Interviewer: The target is an aminotransferase class I/class II large domain-containing protein, possibly just one domain of it: MVPLPVQNAMVAALSDESHVQQQSARYQNRRSILMPALTKSGFTIKHSEAGLYIWCTRNEDCWQSVDWFAALGVLVTPGSFYGDPSFIRIALTARDEQIKSVAERISA

The starting antibody Fv, numbered sequentially along each chain, is: VH: EVQLQQSGPVLVKPGASVKISCKASGYNSFINVTHWVRQSNGKSLEWIGRIHQNYDITSYKHNFKDKASLTVDKSSSTAYMELHSLTSEDSAVYYCARNAFHYWGQGTTLTVSS VL: QAVVTQESALTTSPGETVTLTCRSSTGAITKSNSVNWVQEKPDHLFTGLIAGTSYRLPGVPARFSGSLIGDKAALTITGAQTEDEAIYFCALTINGYRVFGGGTKLTVL

A model of the two together, with the target as the first chain:
């Protein structure tokens, strides 16, 4: 059973449009930093809308992409885990400084 | 700064299974892919497979797919490789490596002898 | 069935520049092969030097550099030192698997 004050706080949090918009803006900014670097490195981005992740491919085995990123100090998820072995998933949950650093390393 | 400590040498008979451990100390969680490699007497290094530690996702070289099983215990920062149905051809020194082959364990000597 | 080939042995002197090469039987080596260079010192002491073809791993001396030269991958040691005497392996990704070369024994006299 959830106490009444906790229930009211949950309702207030769920109705806070400003918080939702701030989170969306942060992830959109991170996408705008990463997507050009990924494209320059030969990746085609398939899904990047309003999510915490970028779904992309370089038309190679996903573990080849994972190894390439791992060599640059970047951990990404092999698409074979999701049933598509040519894709990778990149999280946008890192701090903005880390996202900028990743973009620089993969563009070099 | 990162050290990988492997379990000690193993002597077993053909047909046995063994489990080799690789424990990280001074661990840094930026790179969570552990590779396993072996070196037979006087020969080149042979890549066995890798495991993505946070998701338990594995990839094996084809000839090791039924020979090796890779697991991780995240709470102890320990990766494991279990080797099955051993033959004398499996006698080698087995290594774990992390961070794109930056850091390596000291090796585990496996001897399969009748 | 890919074969990765390296010089079996090379000799250099302190202060000299030496280049070790790595060649693939499947064709020209590119960035997508994600080349690693690994150093083995006596008693099986392995340390990574280069990842991603040219990325120098943290703590590796600046005299080590990785590159692509023609169809090959290369490890260049600019200003070799006596402690660089070791066996050097390259590894590259071919069809999703890592394949190691046979190793180059570098002697520094």

How does it sit?

Designer: Every structure and binding outcome here is predicted, not measured. Heavy-chain R50, H52 and I57 gather around target W63, with R50 salt-bridging target D67. H52 also reaches the target's L75–P78 loop, and heavy-chain I31 rests on target G73. Light-chain S32 and T93 meet target Q64, while light-chain A51 touches target A71.

Interviewer: Are light-chain K31L, A51V and G96Y together predicted to improve on that?

Designer: No, they are a large step backward, with no reliable pose. K31 has no steady contact, A51 packs against target A71, and G96 grazes target D61 and W63. Added bulk may crowd the interface, but no single mutation can be blamed.

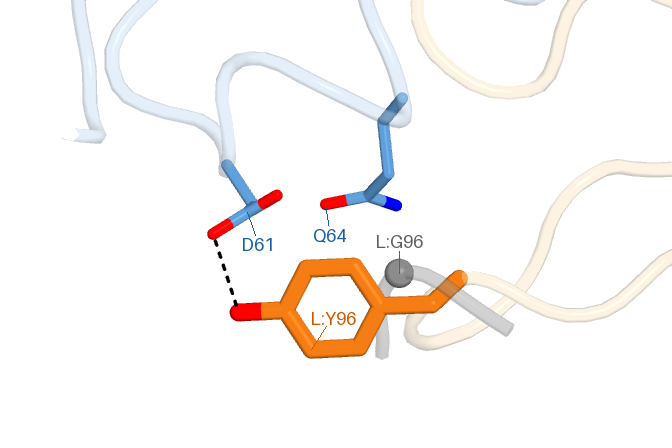
Light-chain G96Y near target D61 and Q64, with the old side chain gray, the new one orange and target residues blue. Here and below, any dashes link polar atoms that lie close in one sampled model; the text goes by what most predictions agree on, which may be fewer bonds.

Interviewer: How would you characterise light-chain T93E, in CDR-L3?

Designer: Predicted binding is essentially unchanged. The glutamate trades packing on target Q64 for W63, and light-chain S34 and R98 gain polar contacts with target D67. That brings no net advantage, so the starting design remains the incumbent, our best so far.

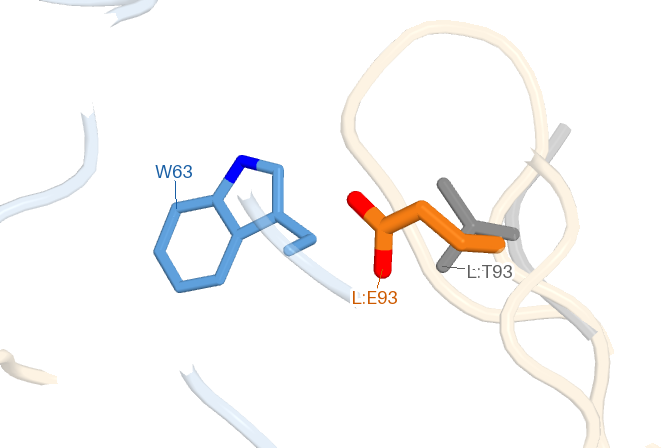
Light-chain T93E beside target W63, with the old binder laid onto the new pose.

Interviewer: How would heavy-chain F30Y, I57L and S59V change the interaction?

Designer: They likely wouldn't change its predicted strength. Leucine 57 keeps target W63 but loses P78 and F81, while positions 30 and 59 make no steady contact. The pose shifts, and heavy-chain Y55 picks up target W63 and L75 as heavy-chain H52 lets go of the loop. Gains and losses seem to cancel.

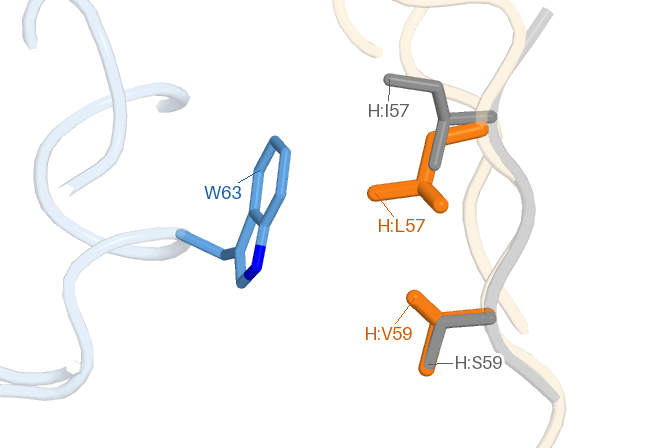
Heavy-chain I57L and S59V near target W63, with the old binder laid onto the new pose.

Interviewer: Would you expect light-chain S32N to destabilise the complex?

Designer: No, predicted stability stays about the same. This CDR-L1 residue hydrogen-bonds to target Q64 through its backbone, which asparagine preserves. Extra packing against target E60 makes little difference.

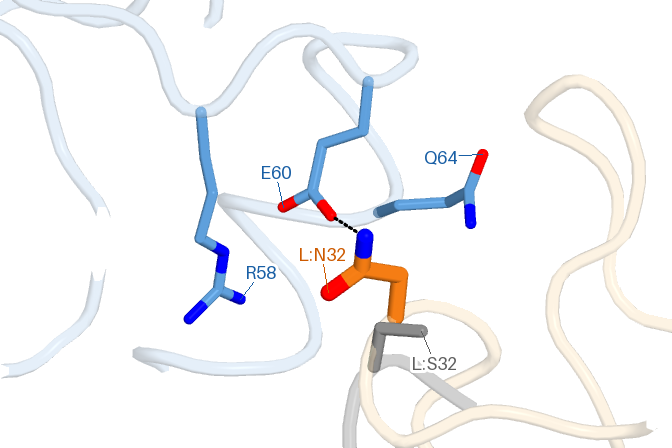
Light-chain S32N with target R58, E60 and Q64.

Interviewer: What verdict would you give heavy-chain V33Y?

Designer: Unfavourable; predicted binding goes down. The CDR-H1 valine only brushes target L75, and with tyrosine the binder finds no dependable placement. Light contact need not mean room for an aromatic ring.

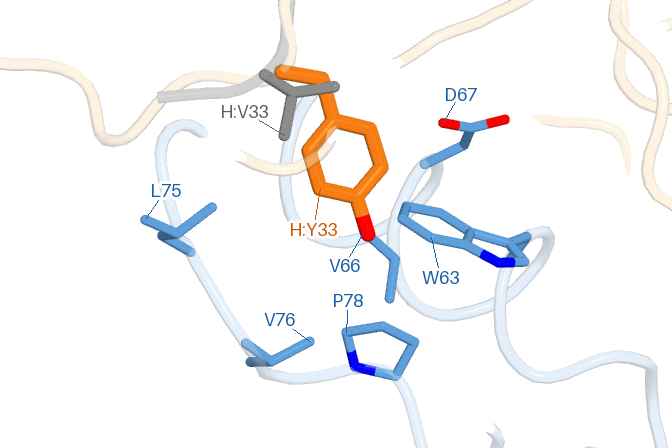
Heavy-chain V33Y laid onto the earlier pose, near target W63, D67 and L75.

Interviewer: Any binding penalty from heavy-chain H52Y with light-chain S34N and R98W?

Designer: None; the prediction is a bonus, and this becomes the incumbent. The pose shifts. Where histidine reached the target's loop, tyrosine lies along its helix, against W63, V66 and A70, and hydrogen-bonds to D67. Heavy-chain Y55 now packs on target W63 and L75.

Both light-chain positions previously made only glancing contact. Now N34 bonds to the backbone of target D67 and packs on W68, while W98 bonds to D67. Aromatic rings carrying hydrogen-bond donors plausibly suit an acid set among hydrophobic residues, though the three mutations share the credit.

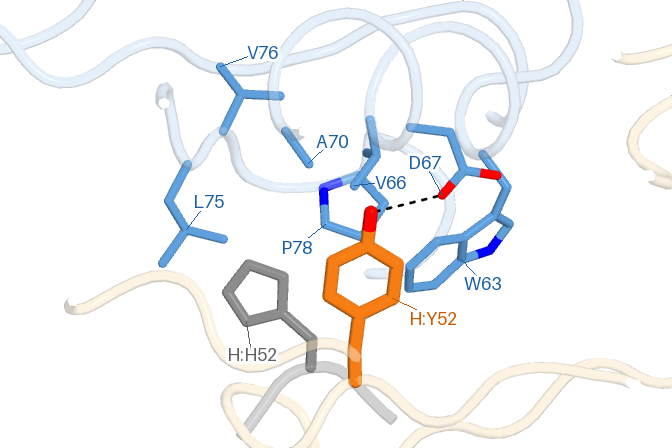
Heavy-chain H52Y among target W63, V66, D67, A70 and L75.

Interviewer: Is heavy-chain Y52S predicted to improve on the new incumbent?

Designer: No, it is a large step backward, leaving no trustworthy pose. Serine keeps a hydroxyl, but probably cannot reach target D67 or replace the ring's packing on W63, V66 and A70.

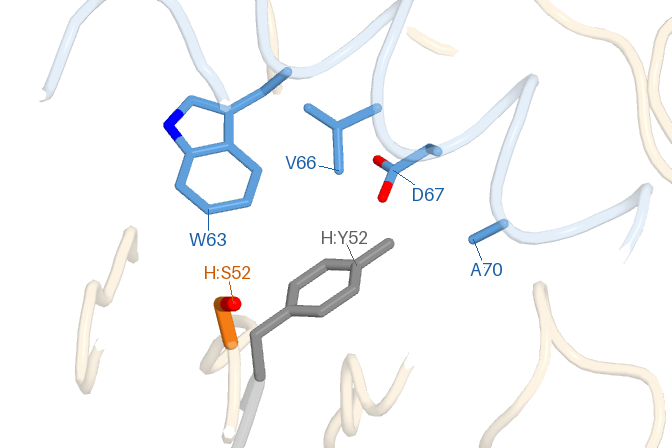
Heavy-chain Y52S with target W63, V66, D67 and A70.

Interviewer: How would you describe the outcome of light-chain T93R?

Designer: Predicted binding is about level. Arginine keeps the packing on target Q64 and adds a salt bridge to D67, but light-chain W98 loses its bond to that aspartate. The new partner may simply displace an old one. Threonine stays.

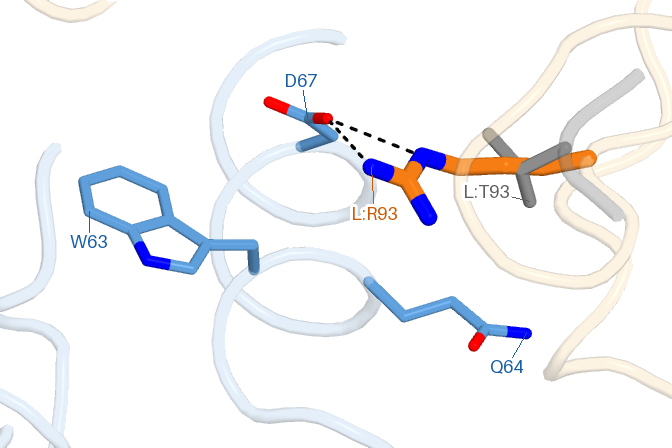
Light-chain T93R with target W63, Q64 and D67.

Interviewer: What would heavy-chain N54S with light-chain S32D and T93V do to the interaction?

Designer: They are predicted to weaken it greatly, and no convincing pose emerges. In the incumbent, N54 packs on target L75, while S32 and T93 meet target Q64. An aspartate near target E60 could be repelled, but the three effects cannot be separated.

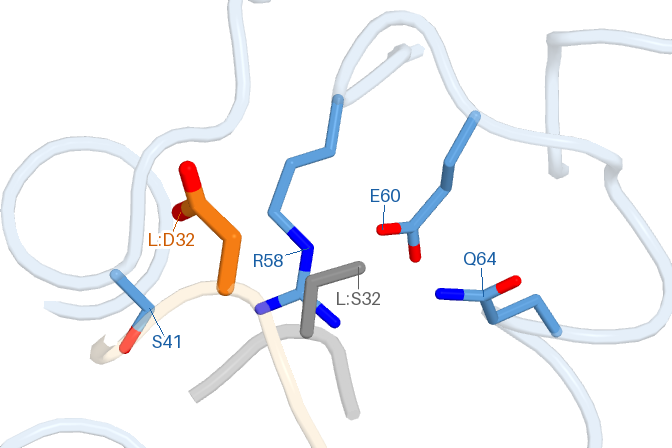
Light-chain S32D laid onto the earlier pose, near target R58, E60 and Q64.

Interviewer: Would heavy-chain Y55H destabilise the complex?

Designer: Yes, severely in the prediction, with no reliable pose left. This CDR-H2 tyrosine covers target W63, L75, P78 and F81 and hydrogen-bonds to the backbone of V76. Histidine is smaller and more polar, so it probably cannot both fill that hydrophobic patch and reach the backbone.

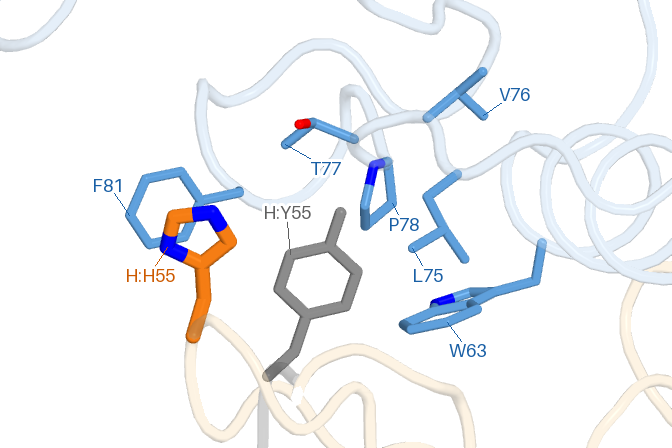
Heavy-chain Y55H with target W63, L75, V76, P78 and F81.

Interviewer: And your verdict on heavy-chain I57H?

Designer: Favourable; predicted binding goes up, and the mutation is carried forward. Isoleucine packs on target W63 and F81. Histidine gives up F81 but both packs on and hydrogen-bonds to W63, a pairing that may explain why it helps. Contacts also change further off: light-chain K31 gains a bond to the backbone of target I106, while light-chain S32 and W98 lose theirs to target Q64 and D67.

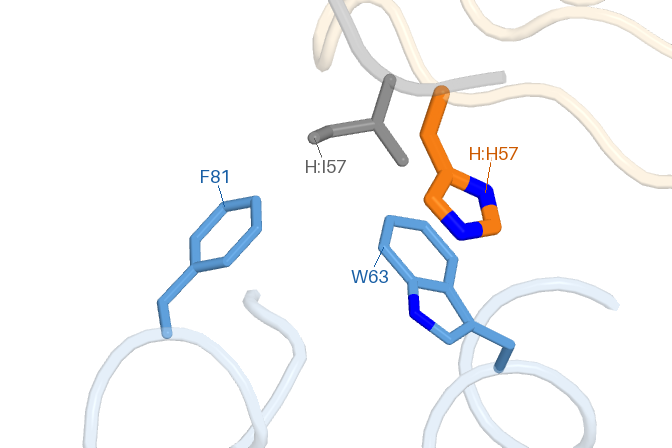
Heavy-chain I57H beside target W63 and F81.

Interviewer: Is there a penalty for heavy-chain Y52K with light-chain N34W and Y55D?

Designer: Yes, a heavy predicted penalty, with no credible placement. The mutations replace the tyrosine on the target's helix, enlarge the asparagine beside target D67 and W68, and remove a ring from target L72 and R105. Any of these could be responsible.

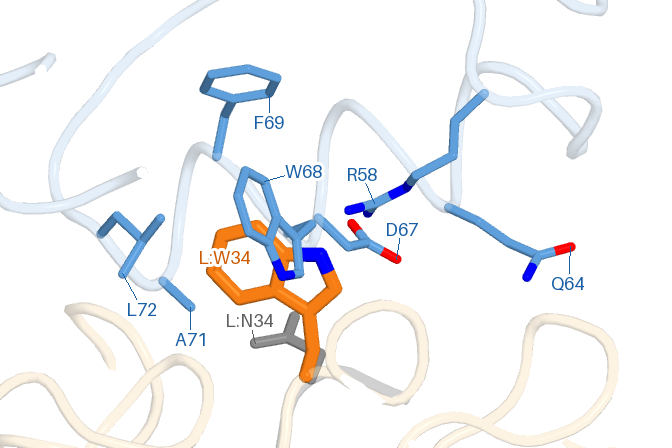
Light-chain N34W laid onto the earlier pose, near target D67, W68 and A71.

Interviewer: Are heavy-chain R50G and Y55D with light-chain S32K predicted to beat the incumbent?

Designer: No, they fall far behind, and the pose becomes uncertain. Glycine cannot keep the salt bridge to target D67, aspartate brings charge to the hydrophobic patch around target L75, and lysine replaces a serine touching the positively charged target R58. All three look costly, though none is isolated.

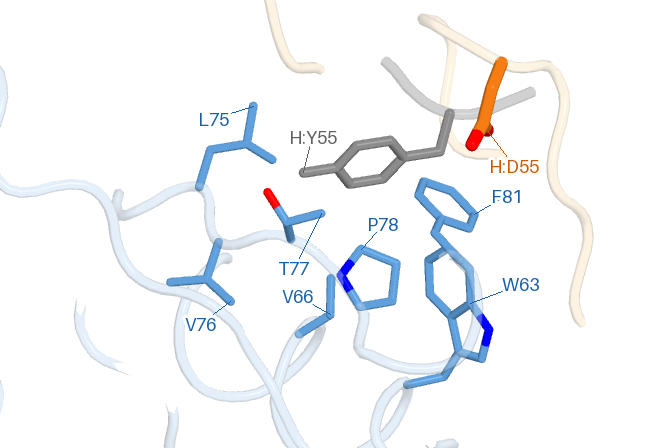
Heavy-chain Y55D laid onto the earlier pose, near target W63, L75, P78 and F81.

Interviewer: How would you characterise light-chain N34D?

Designer: Binding is predicted to be much the same. Aspartate still packs on target W68, and its hydrogen bond moves from the backbone of D67 to that of W68. The similar size may be why it is tolerated. Asparagine stays.

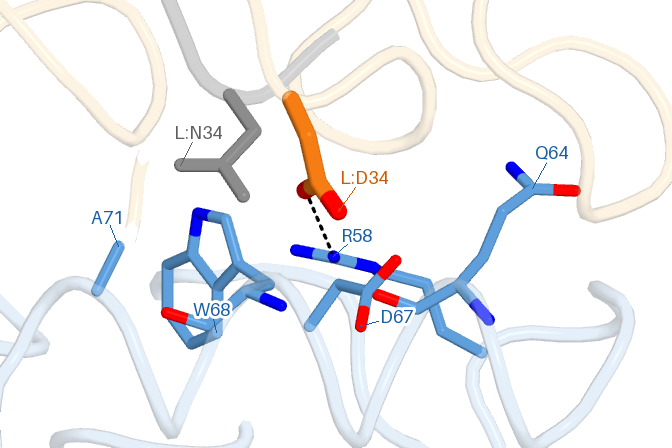
Light-chain N34D with target D67, W68 and A71.

Interviewer: How would light-chain S54Y, in CDR-L2, alter the interaction?

Designer: Hardly at all, by the prediction. Serine bonds to the backbone of target A108, and tyrosine packs against that residue instead. At the very end of the target chain, this looks like an even exchange.

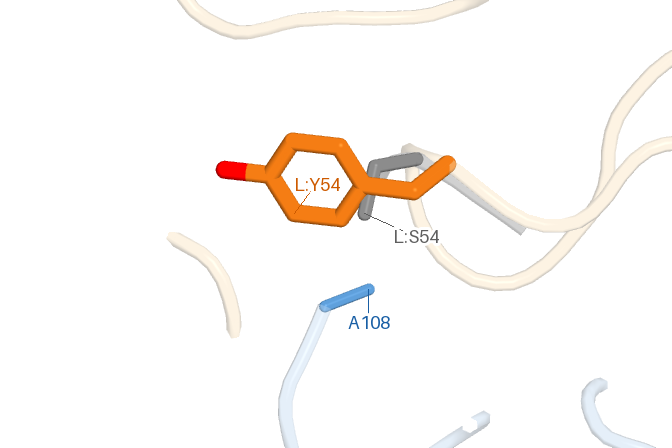
Light-chain S54Y beside target A108.

Interviewer: Would you expect heavy-chain R50N, N54Y and Y55V to destabilise the complex?

Designer: Yes, the predicted loss is large, and no pose is dependable. The charge pairing with target D67 goes, the residue against target L75 grows, and the ring covering target W63, P78 and F81 disappears. A tyrosine one position earlier does not rescue this combination.

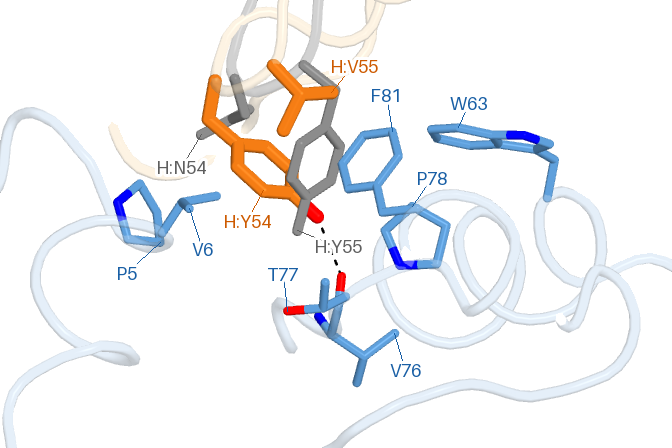
Heavy-chain Y55V and N54Y near target W63, V76, P78 and F81.

Interviewer: What is the verdict on light-chain G96Y alone?

Designer: Neutral; predicted binding is flat. Glycine skims target Q64, whereas tyrosine packs on D61, and light-chain S32 and W98 regain their hydrogen bonds without net benefit. This tolerance hints that K31L or A51V caused the first round's loss, although the surrounding design has changed. Glycine stays.

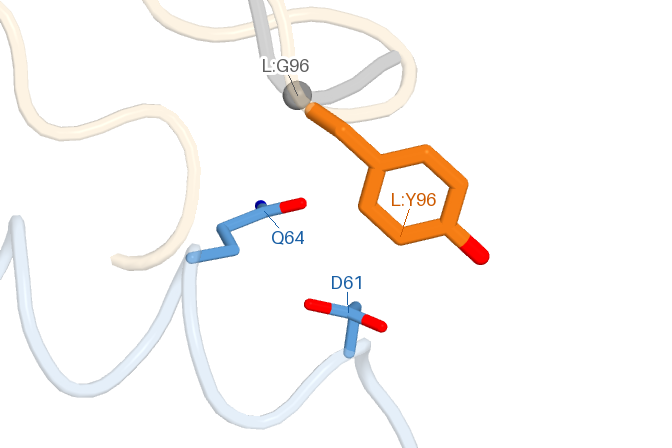
Light-chain G96Y with target D61 and Q64.

Interviewer: Any penalty from light-chain T93R, now with heavy-chain H57 in place?

Designer: None; it is a predicted bonus, and it is kept. Threonine has no steady contact in this incumbent. Arginine hydrogen-bonds to target Q64 and packs on W68, apparently outweighing its closeness to the like-charged target R58. Earlier it went to target D67 and gave no gain, so its value seems to depend on the surrounding design.

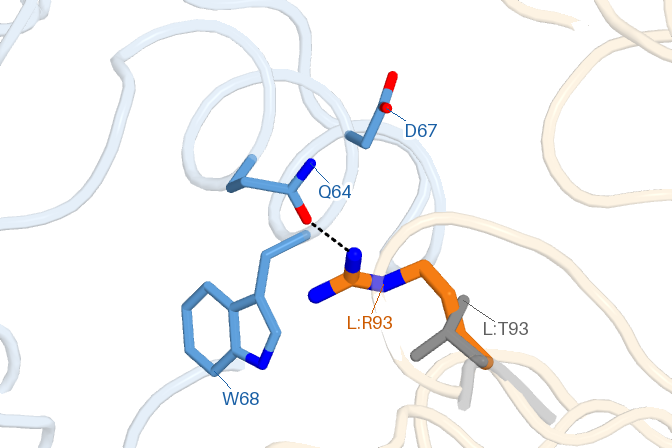
Light-chain T93R with target Q64, D67 and W68, the old binder laid onto the new pose.

Interviewer: Which design comes out best overall?

Designer: The one carrying heavy-chain H52Y and I57H with light-chain S34N, T93R and R98W: VH: EVQLQQSGPVLVKPGASVKISCKASGYNSFINVTHWVRQSNGKSLEWIGRIYQNYDHTSYKHNFKDKASLTVDKSSSTAYMELHSLTSEDSAVYYCARNAFHYWGQGTTLTVSS VL: QAVVTQESALTTSPGETVTLTCRSSTGAITKSNNVNWVQEKPDHLFTGLIAGTSYRLPGVPARFSGSLIGDKAALTITGAQTEDEAIYFCALRINGYWVFGGGTKLTVL

Its interface is confidently modelled, and it is predicted to bind far better than the start.

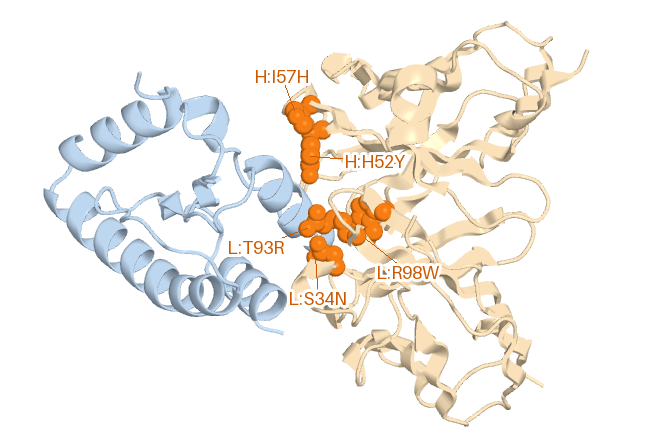
The final complex, with the target pale blue, the binder pale orange and side chains that differ from the start as orange spheres.

Interviewer: So what does this target want from a binder?

Designer: The predictions favour two CDR-H2 tyrosines, each combining packing with hydrogen bonding. Heavy-chain Y52 lies on the target's W63–A70 helix and bonds to D67. Heavy-chain Y55 covers target W63, L75, P78 and F81 and bonds to the V76 backbone. Beside them, heavy-chain H57 offers target W63 a polar ring, and heavy-chain R50 keeps its salt bridge to target D67, though that arginine is never changed alone.

On the light chain, they favour a compact polar residue at 34 against target W68 and, with heavy-chain H57 present, arginine at 93 reaching target Q64 and W68. Light-chain W98 ends up against target A71, but its own contribution is unresolved.

They argue against shrinking either heavy-chain tyrosine or putting a large ring at heavy-chain 33. Extra packing at the edges, from light-chain 32, 54 or 96, brings no predicted gain.